A tryptophan on a surface loop, with a second tryptophan right beside it, is the most distinctive feature of this site on a thioesterase from Actinomycetes. The binder is a minibinder of 92 residues that meets the enzyme with two helices. All structures and binding effects described here are computed, not measured.

Target sequence: MTDTTGTYKLWRKLSDKPLGKLAFSAGASLKAPYFASVTPYVAELEYGHAVVKGPKWWFVQNHIGTFHAIAACNLAEVGMGMVMEASTPASHRWLPKSMKVDYLAKAESSLTATASFLEPVDWDAITAGQDVVVDIAIRDNKGTEVVHAQITTWVTPKPAK

Starting binder: SELEERIETVEIDLKEYYEFMGLFKHFDEFMAKYDAEKAAADDDDDDDDDEEEEEEVRELKRNVAIYKKRWAFYLEGDERVLAELKAELAAQ

A model of the two together, with the target as the first chain:
């Protein structure tokens, strides 16, 4: 396997074990500490797909007790980062470029972010720089979509050695 | 009612959070067994591979402990929210 990210390699080692998703979620979140502010739990991770759960604590609420809009955006970014870490080959690198967010309903519970590529990615066709969009649907604990985000990443080949 | 729906929403979440707290308990039990087995085997002289394993295990324990403490602390807050909502409903 020519998987190229340490994060995805760790997921592959741990994810089929009963405790592994918990350990992965803690380690991945604390490696990028701002992600830990939404205490994410990575429930699914594979090429082009991630499911991340974000509990609703007092810490992530706004003043009226709903899930803070920016905290939800952070959860969306966790989802995008997981998809990109699971999917980007060693030959390429990525950075976030922009985010579009629609707030569709009140976020009154814990949230689940489902992230996937908006379009299939042909990595070999990326020879200079190209936008790669990750689509994130965020649902409350009753299945209602409350936030929808699209994060555009800027993907480039790594420099030749 | 709106209050009853709010209570249901919090109860659905708490059920899931308690399931997650069960995972932390399973991790603690697994690590206690690992530590006991490691202590029982210390009459074997171990090489540098054991030192790397001990460092990885220590980091894993630290990360899980941080997560467990945060989840437990925040979960107590949600339990108080539920109790307050139920008291409000009962006062109606």
């Amino acid at each position: 396997m020519t998987d190229t990210t340490g994060t995805y390699k760790l997921w592959r080692k741990l994810s089929d074990k009963p405790l592994g998703k918990l350990a992965f979620s803690a380690g991945a979140s604390l490696k990028a500490p701002y992600f830990a502010s939404v205490t994410p739990y990575v429930a699914e991770l594979e090429y082009g797909h991630a499911v991340v759960k974000g509990p609703k604590w007092w810490f992530v609420q706004n003043h009226i007790g709903t899930f803070h809009a920016i905290a939800a955006c952070n959860l969306a970014e966790v989802g995008m980062g997981m998809v990109m870490e699971a999917s980007t080959p060693a030959s390429h690198r990525w950075l976030p470029k922009s985010m579009k967010v629609d707030y569709l309903a009140k976020a009154e519970s814990s949230l689940t972010a489902t992230a996937s590529f908006l379009e299939p990615v042909d990595w070999d066709a990326i020879t200079a720089g190209q936008d790669v969009v990750v689509d994130i649907a965020i649902r409350d604990n009753k299945g209602t979509e409350v936030v929808h985000a699209q994060i555009t990443t800027w993907v480039t080949p790594k420099p030749a050695k | 009612s709106e209050l009853e729906e709010r209570i249901e929403t919090v109860e659905i979440d708490l059920k899931e959070y308690y399931e997650f707290m069960g995972l932390f308990k399973h991790f603690d039990e697994f690590m206690a067994k690992y530590d006991a087995e490691k202590a029982a085997a210390d009459d074997d002289d171990d090489d540098d591979d054991d030192e790397e394993e001990e460092e990885e295990v220590r980091e894993l324990k630290r990360n899980v402990a941080i997560y467990k403490k945060r989840w437990a602390f925040y979960l107590e807050g949600d339990e108080r929210v539920l109790a307050e909502l139920k008291a409000e409903l009962a006062a109606q």

The loop tryptophan is target W57, flanked by P55, K56 and W58. In the starting model, the binder's second helix brings W71, F73 and Y74 to this patch, while its Y67 lies between a target helix (S25, A26, S29) and a loop (T39, P40). The binder's first helix meets target L19, L22 and Y41 with largely nonpolar side chains, and target K53, S110 and N141 with polar ones. Every mutation is in the binder, and each variant is built from the best design so far and compared with it.

The complex between the target and the F20I, H26F variant is predicted to be about as tight as the starting one. On the first helix, isoleucine takes over the phenylalanine's contact with target Y41, and the new F26 rests against target L19 as histidine did. Both partners are retained, which may explain the even result. The starting design stays.

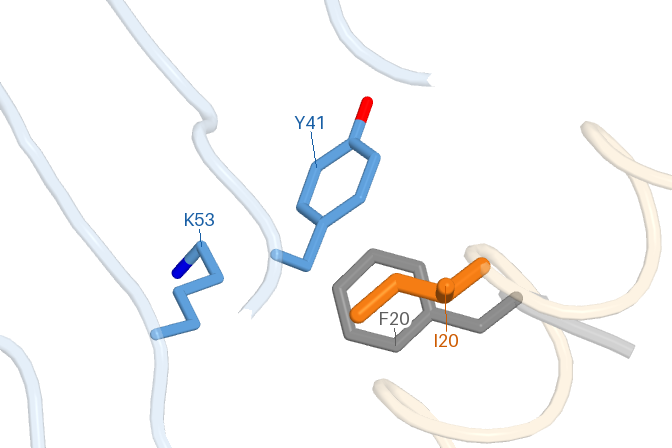
F20I near target Y41 and K53, with the old side chain gray, the new one orange and target residues blue. Here and below, any dashes link polar atoms that lie close in one sampled model; the discussion ignores those that don't recur across predictions.

The L23V variant is predicted to bind less strongly. Binder L23, on the first helix, lies against the ring of target Y41, whereas the shorter valine touches target L22 instead. Elsewhere, binder F27 picks up target L19, and binder Y67 trades its hydrogen bond to target S29 for one to the backbone of T39. The small change seems to unsettle both helices, and leucine stays.

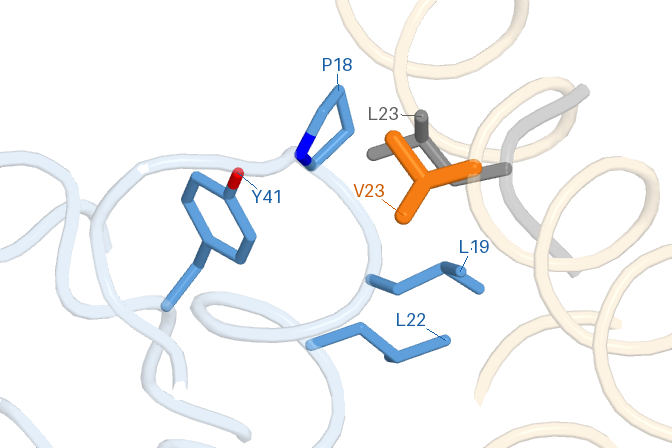
L23V with target P18, L19, L22 and Y41.

With D13P and Y74I applied, predicted binding is greatly reduced. Binder D13 normally hydrogen-bonds to target S110 and N141, and binder Y74 lies against target W57, W58 and F59. The variant has no reliable placement on the target, so its contacts cannot be read. Proline removes the carboxylate and tends to disrupt a helix, making it a plausible cause, but the two mutations are not separated here. The pair is dropped.

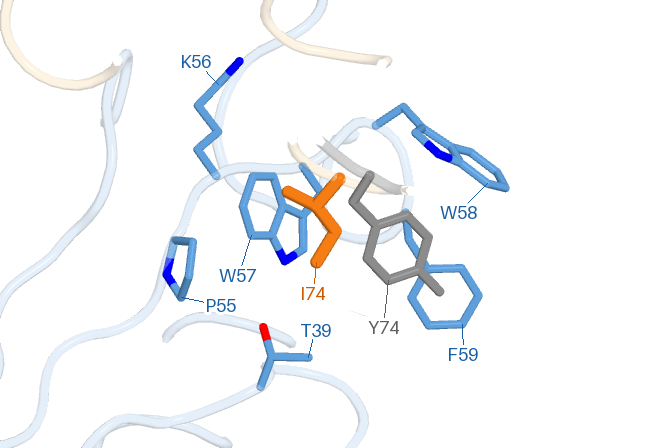
Y74I laid onto the earlier design's pose, with target T39, P55, K56, W57, W58 and F59.

For Y67V, the prediction is weaker binding. The binder's tyrosine touches target S25, A26, S29, T39 and P40, and hydrogen-bonds to S29 and the backbone of P40. Valine reaches only A26. A new contact between binder F27 and target L19 apparently cannot replace a ring that spans the helix and loop and carries a polar tip. Y67 stays.

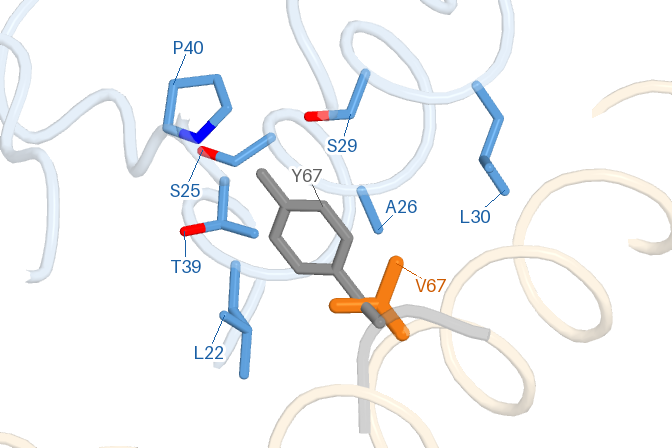
Y67V with target L22, S25, A26, S29, L30, T39 and P40.

The complex with the F24L, Y74W variant is predicted to be less tight. On the first helix, leucine keeps the phenylalanine's contact with target L22. The bulkier W74 holds target W57 and gains T39 but gives up W58 and F59, while binder W71 loses target W57 and binder Y17 loses target S110. Neighbouring tryptophans on the binder may compete for room, although F24L could also contribute. Neither is kept.

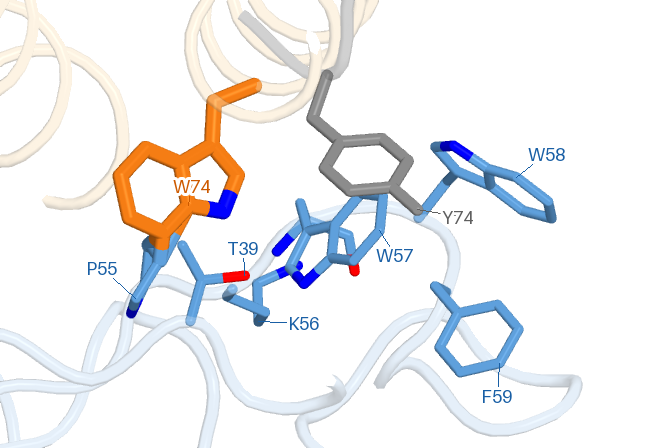
Y74W with target T39, P55, K56, W57, W58 and F59.

The L23F variant is expected to bind less strongly. Where leucine sits firmly against target Y41, phenylalanine only grazes P18, L19, L22 and Y41, though binder F27 gains target L19. A larger nonpolar group helps only if it fits, and this flat ring seems to fit poorly. It is set aside.

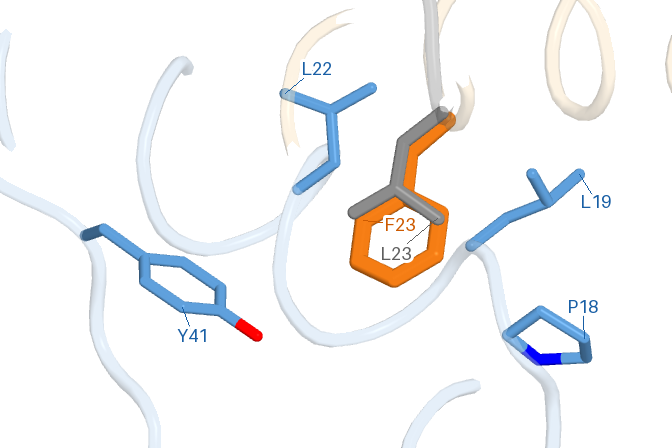
L23F with target P18, L19, L22 and Y41.

With L23I applied, modelled binding is reduced. Isoleucine leaves target Y41 for L19 and L22. Binder F20 and Y67 also gain target L22, but Y67 loses its hydrogen bond to target S29. Isoleucine has leucine's size and branches closer to the backbone, so together with valine and phenylalanine it suggests that shape matters here. L23 is retained.

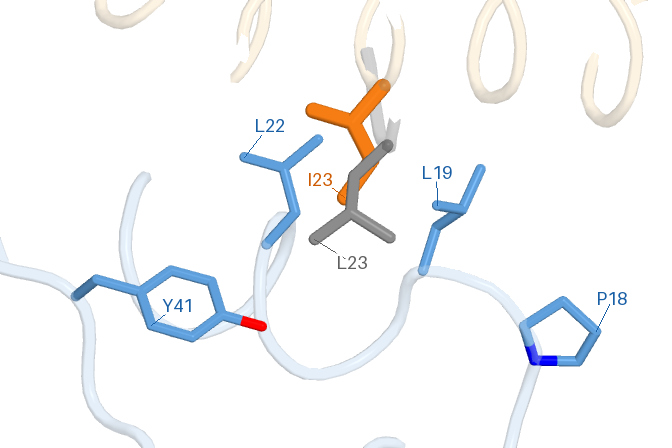
L23I with target P18, L19, L22 and Y41.

For F20L with Y67K, the prediction is much weaker binding. The model finds no dependable pose, so nothing can be said about what replaces the contact of binder F20 with target Y41, or the hydrogen bonds of binder Y67. A flexible, charged lysine is a poor imitation of a tyrosine ring, and Y67V makes that position the likelier cause, without clearing F20L. Both are discarded.

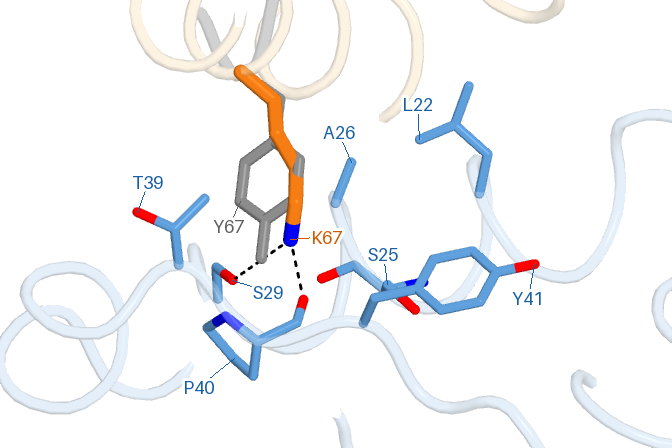
Y67K with target L22, S25, A26, S29, T39, P40 and Y41.

The complex with the F73L variant is predicted to be about as tight as that of the best design so far. Binder F73 touches target W58, while leucine makes no lasting contact with the target. That contact therefore seems to contribute little. With nothing gained, the starting design remains in place.

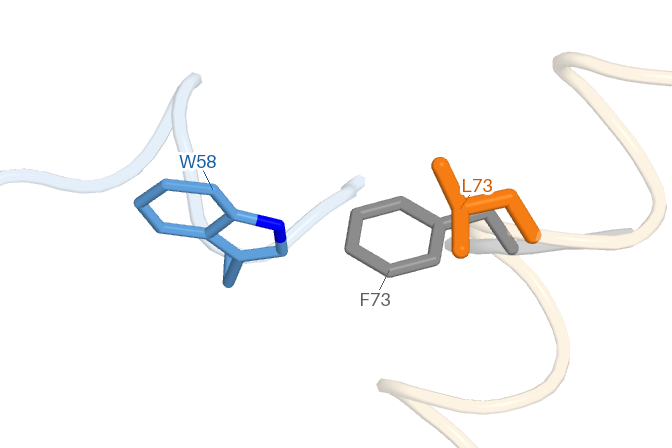
F73L with target W58.

The N63Q, Y74H variant is predicted to bind less strongly. On the second helix, asparagine touches target A26 and L30, but the longer glutamine keeps only L30. Histidine, smaller and more polar than tyrosine, keeps target W57 and F59 and loses W58. Binder W71 also loses target T39, while binder F27 gains target L19. Either mutation could account for the decline, and neither goes forward.

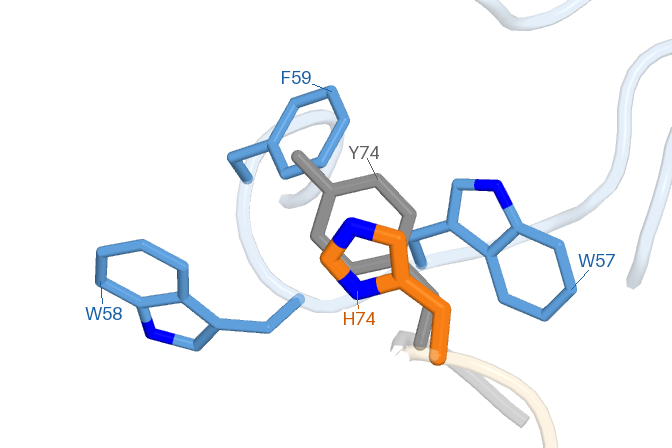
Y74H with target W57, W58 and F59.

With W71Y applied, computed binding is enhanced. The tryptophan on the second helix touches target T39, P55 and W57, whereas tyrosine touches only T39, and binder Y17 loses target S110. These losses do not explain the gain, though a smaller ring may sit more easily beside the target loop. This variant becomes the best design so far, and Y71 is carried forward.

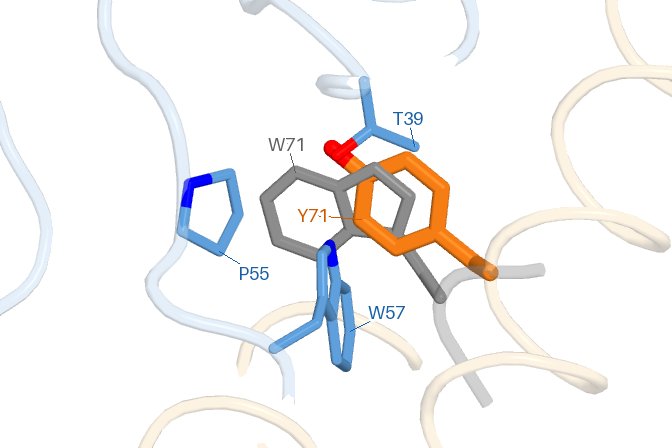
W71Y with target T39, P55 and W57.

For Y67E, the prediction is much weaker binding. Like valine, glutamate reaches only target A26, losing S25, T39, P40 and the hydrogen bonds to S29 and the P40 backbone. It also brings a negative charge to a spot with no evident positive partner, and a backbone carbonyl needs a hydrogen-bond donor, which a carboxylate is not. That may be why the drop is so large. Tyrosine stays.

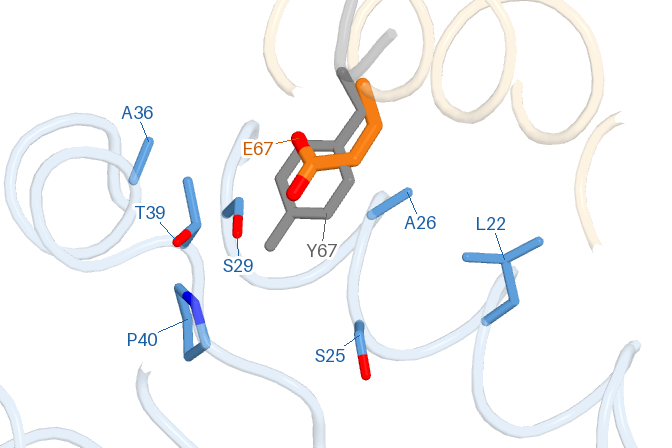
Y67E with target L22, S25, A26, S29, A36, T39 and P40.

The complex with the F20W variant is predicted to be far less tight. Tryptophan keeps the contact with target Y41 and adds L22, so the contacts alone do not account for the loss. Since isoleucine was tolerated here alongside H26F, excess bulk is a reasonable guess. F20 is retained.

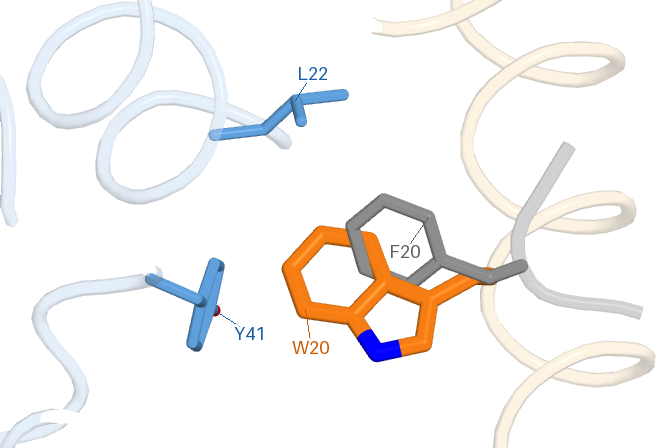
F20W with target L22 and Y41.

The F24Q variant is expected to bind less strongly. Glutamine still touches target L22, as phenylalanine does, but offers a polar amide to a side chain that cannot hydrogen-bond. The partner is unchanged and the chemical match is likely poorer, so F24 stays.

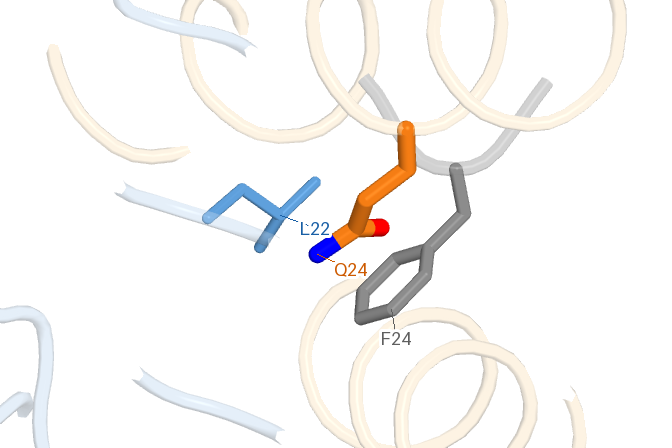
F24Q with target L22.

With F24E and V64F applied, predicted binding is greatly reduced. Beforehand, binder F24 rests on target L22, and V64 on the second helix only brushes target L22, A23 and A26. The variant gives no trustworthy pose. A charge beside the leucine, or a large ring where valine sat, could each be responsible. Both are dropped.

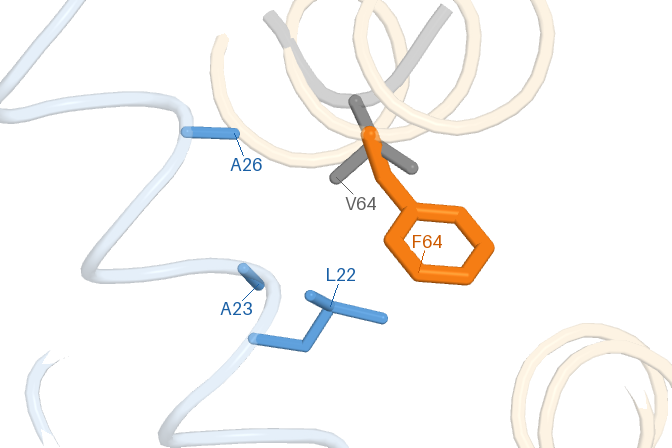
V64F with target L22, A23 and A26.

For Y74I with G77N, the prediction is stronger binding. In the best design so far, binder Y74 touches target T39 and W57, and isoleucine shifts this to P55 and W57, a nonpolar pairing that plausibly suits it. Binder D13 gains target S109 and binder V64 gains target L22, while binder Y71 loses target T39. Position 77 has no persistent target contact as glycine or asparagine, but could act through the shape of the helix, so the credit belongs to the pair. Both are carried forward. The result also points toward proline as the trouble in the D13P, Y74I variant, although the background differs.

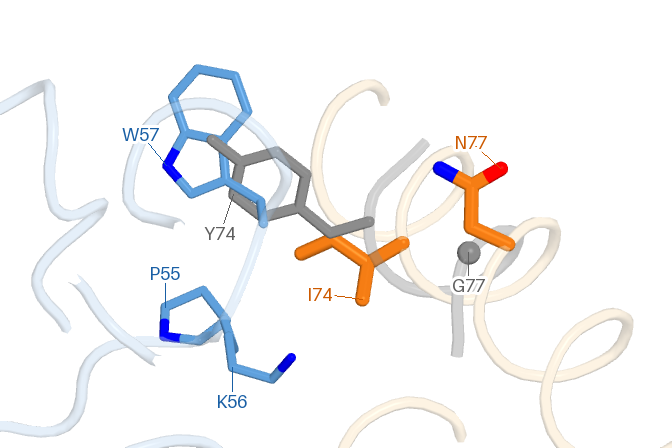
Y74I and G77N with target P55, K56 and W57, the old binder laid onto the new pose.

The complex with the R70N, F73Y variant is predicted to be less tight. Binder R70, on the second helix, lies along target T39 and W57 and hydrogen-bonds to T39 and the backbone of A36. The shorter asparagine keeps the T39 hydrogen bond and the W57 contact but no longer reaches A36. Y73 loses target W58, while binder Y71 regains target T39. Losing W58 cost little in F73L, so arginine's reach may be the greater loss, though it is not tested alone. Neither mutation is kept.

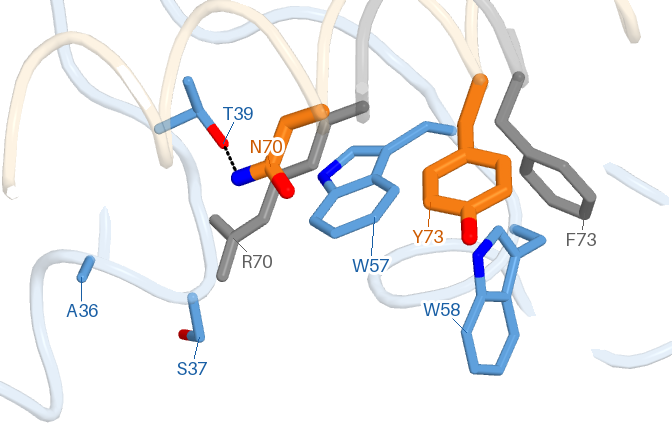
R70N and F73Y with target A36, S37, T39, W57 and W58.

The best design overall carries W71Y, Y74I and G77N. It is predicted to bind far better than the starting design, and its interface is modelled with confidence.

Final binder: SELEERIETVEIDLKEYYEFMGLFKHFDEFMAKYDAEKAAADDDDDDDDDEEEEEEVRELKRNVAIYKKRYAFILENDERVLAELKAELAAQ

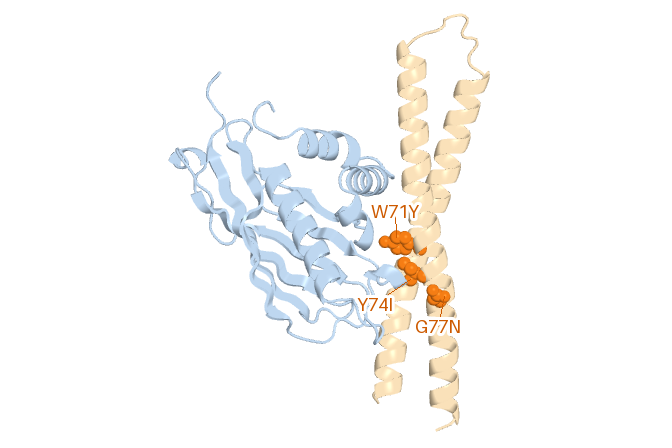
The whole final complex, with the target pale blue, the binder pale orange and the side chains that differ from the start as orange spheres.

For this target, the predictions favor a tyrosine at binder position 67, where the ring touches target A26, T39 and P40 and hydrogen bonds reach S29 and nearby backbone. Short or charged replacements fare poorly. Around target P55 and W57, they favor tyrosine over tryptophan at 71, isoleucine at 74 together with N77, and probably the long arginine at 70. Position 73 appears more forgiving.

Against target L19, L22 and Y41, the predictions favor nonpolar side chains of the proper shape: phenylalanine or perhaps isoleucine at binder position 20, leucine at 23 and phenylalanine at 24. Extra bulk at 20 or 23, branching near the backbone at 23 and polar groups at 24 are best avoided. The modelled interface is completed by binder D13 hydrogen-bonding to target S110 and N141, and by salt bridges from binder E16 to target K53 and binder E8 to target K142. None of these is tested by a single mutation, so the cautious course is to preserve them and keep proline out of that helix.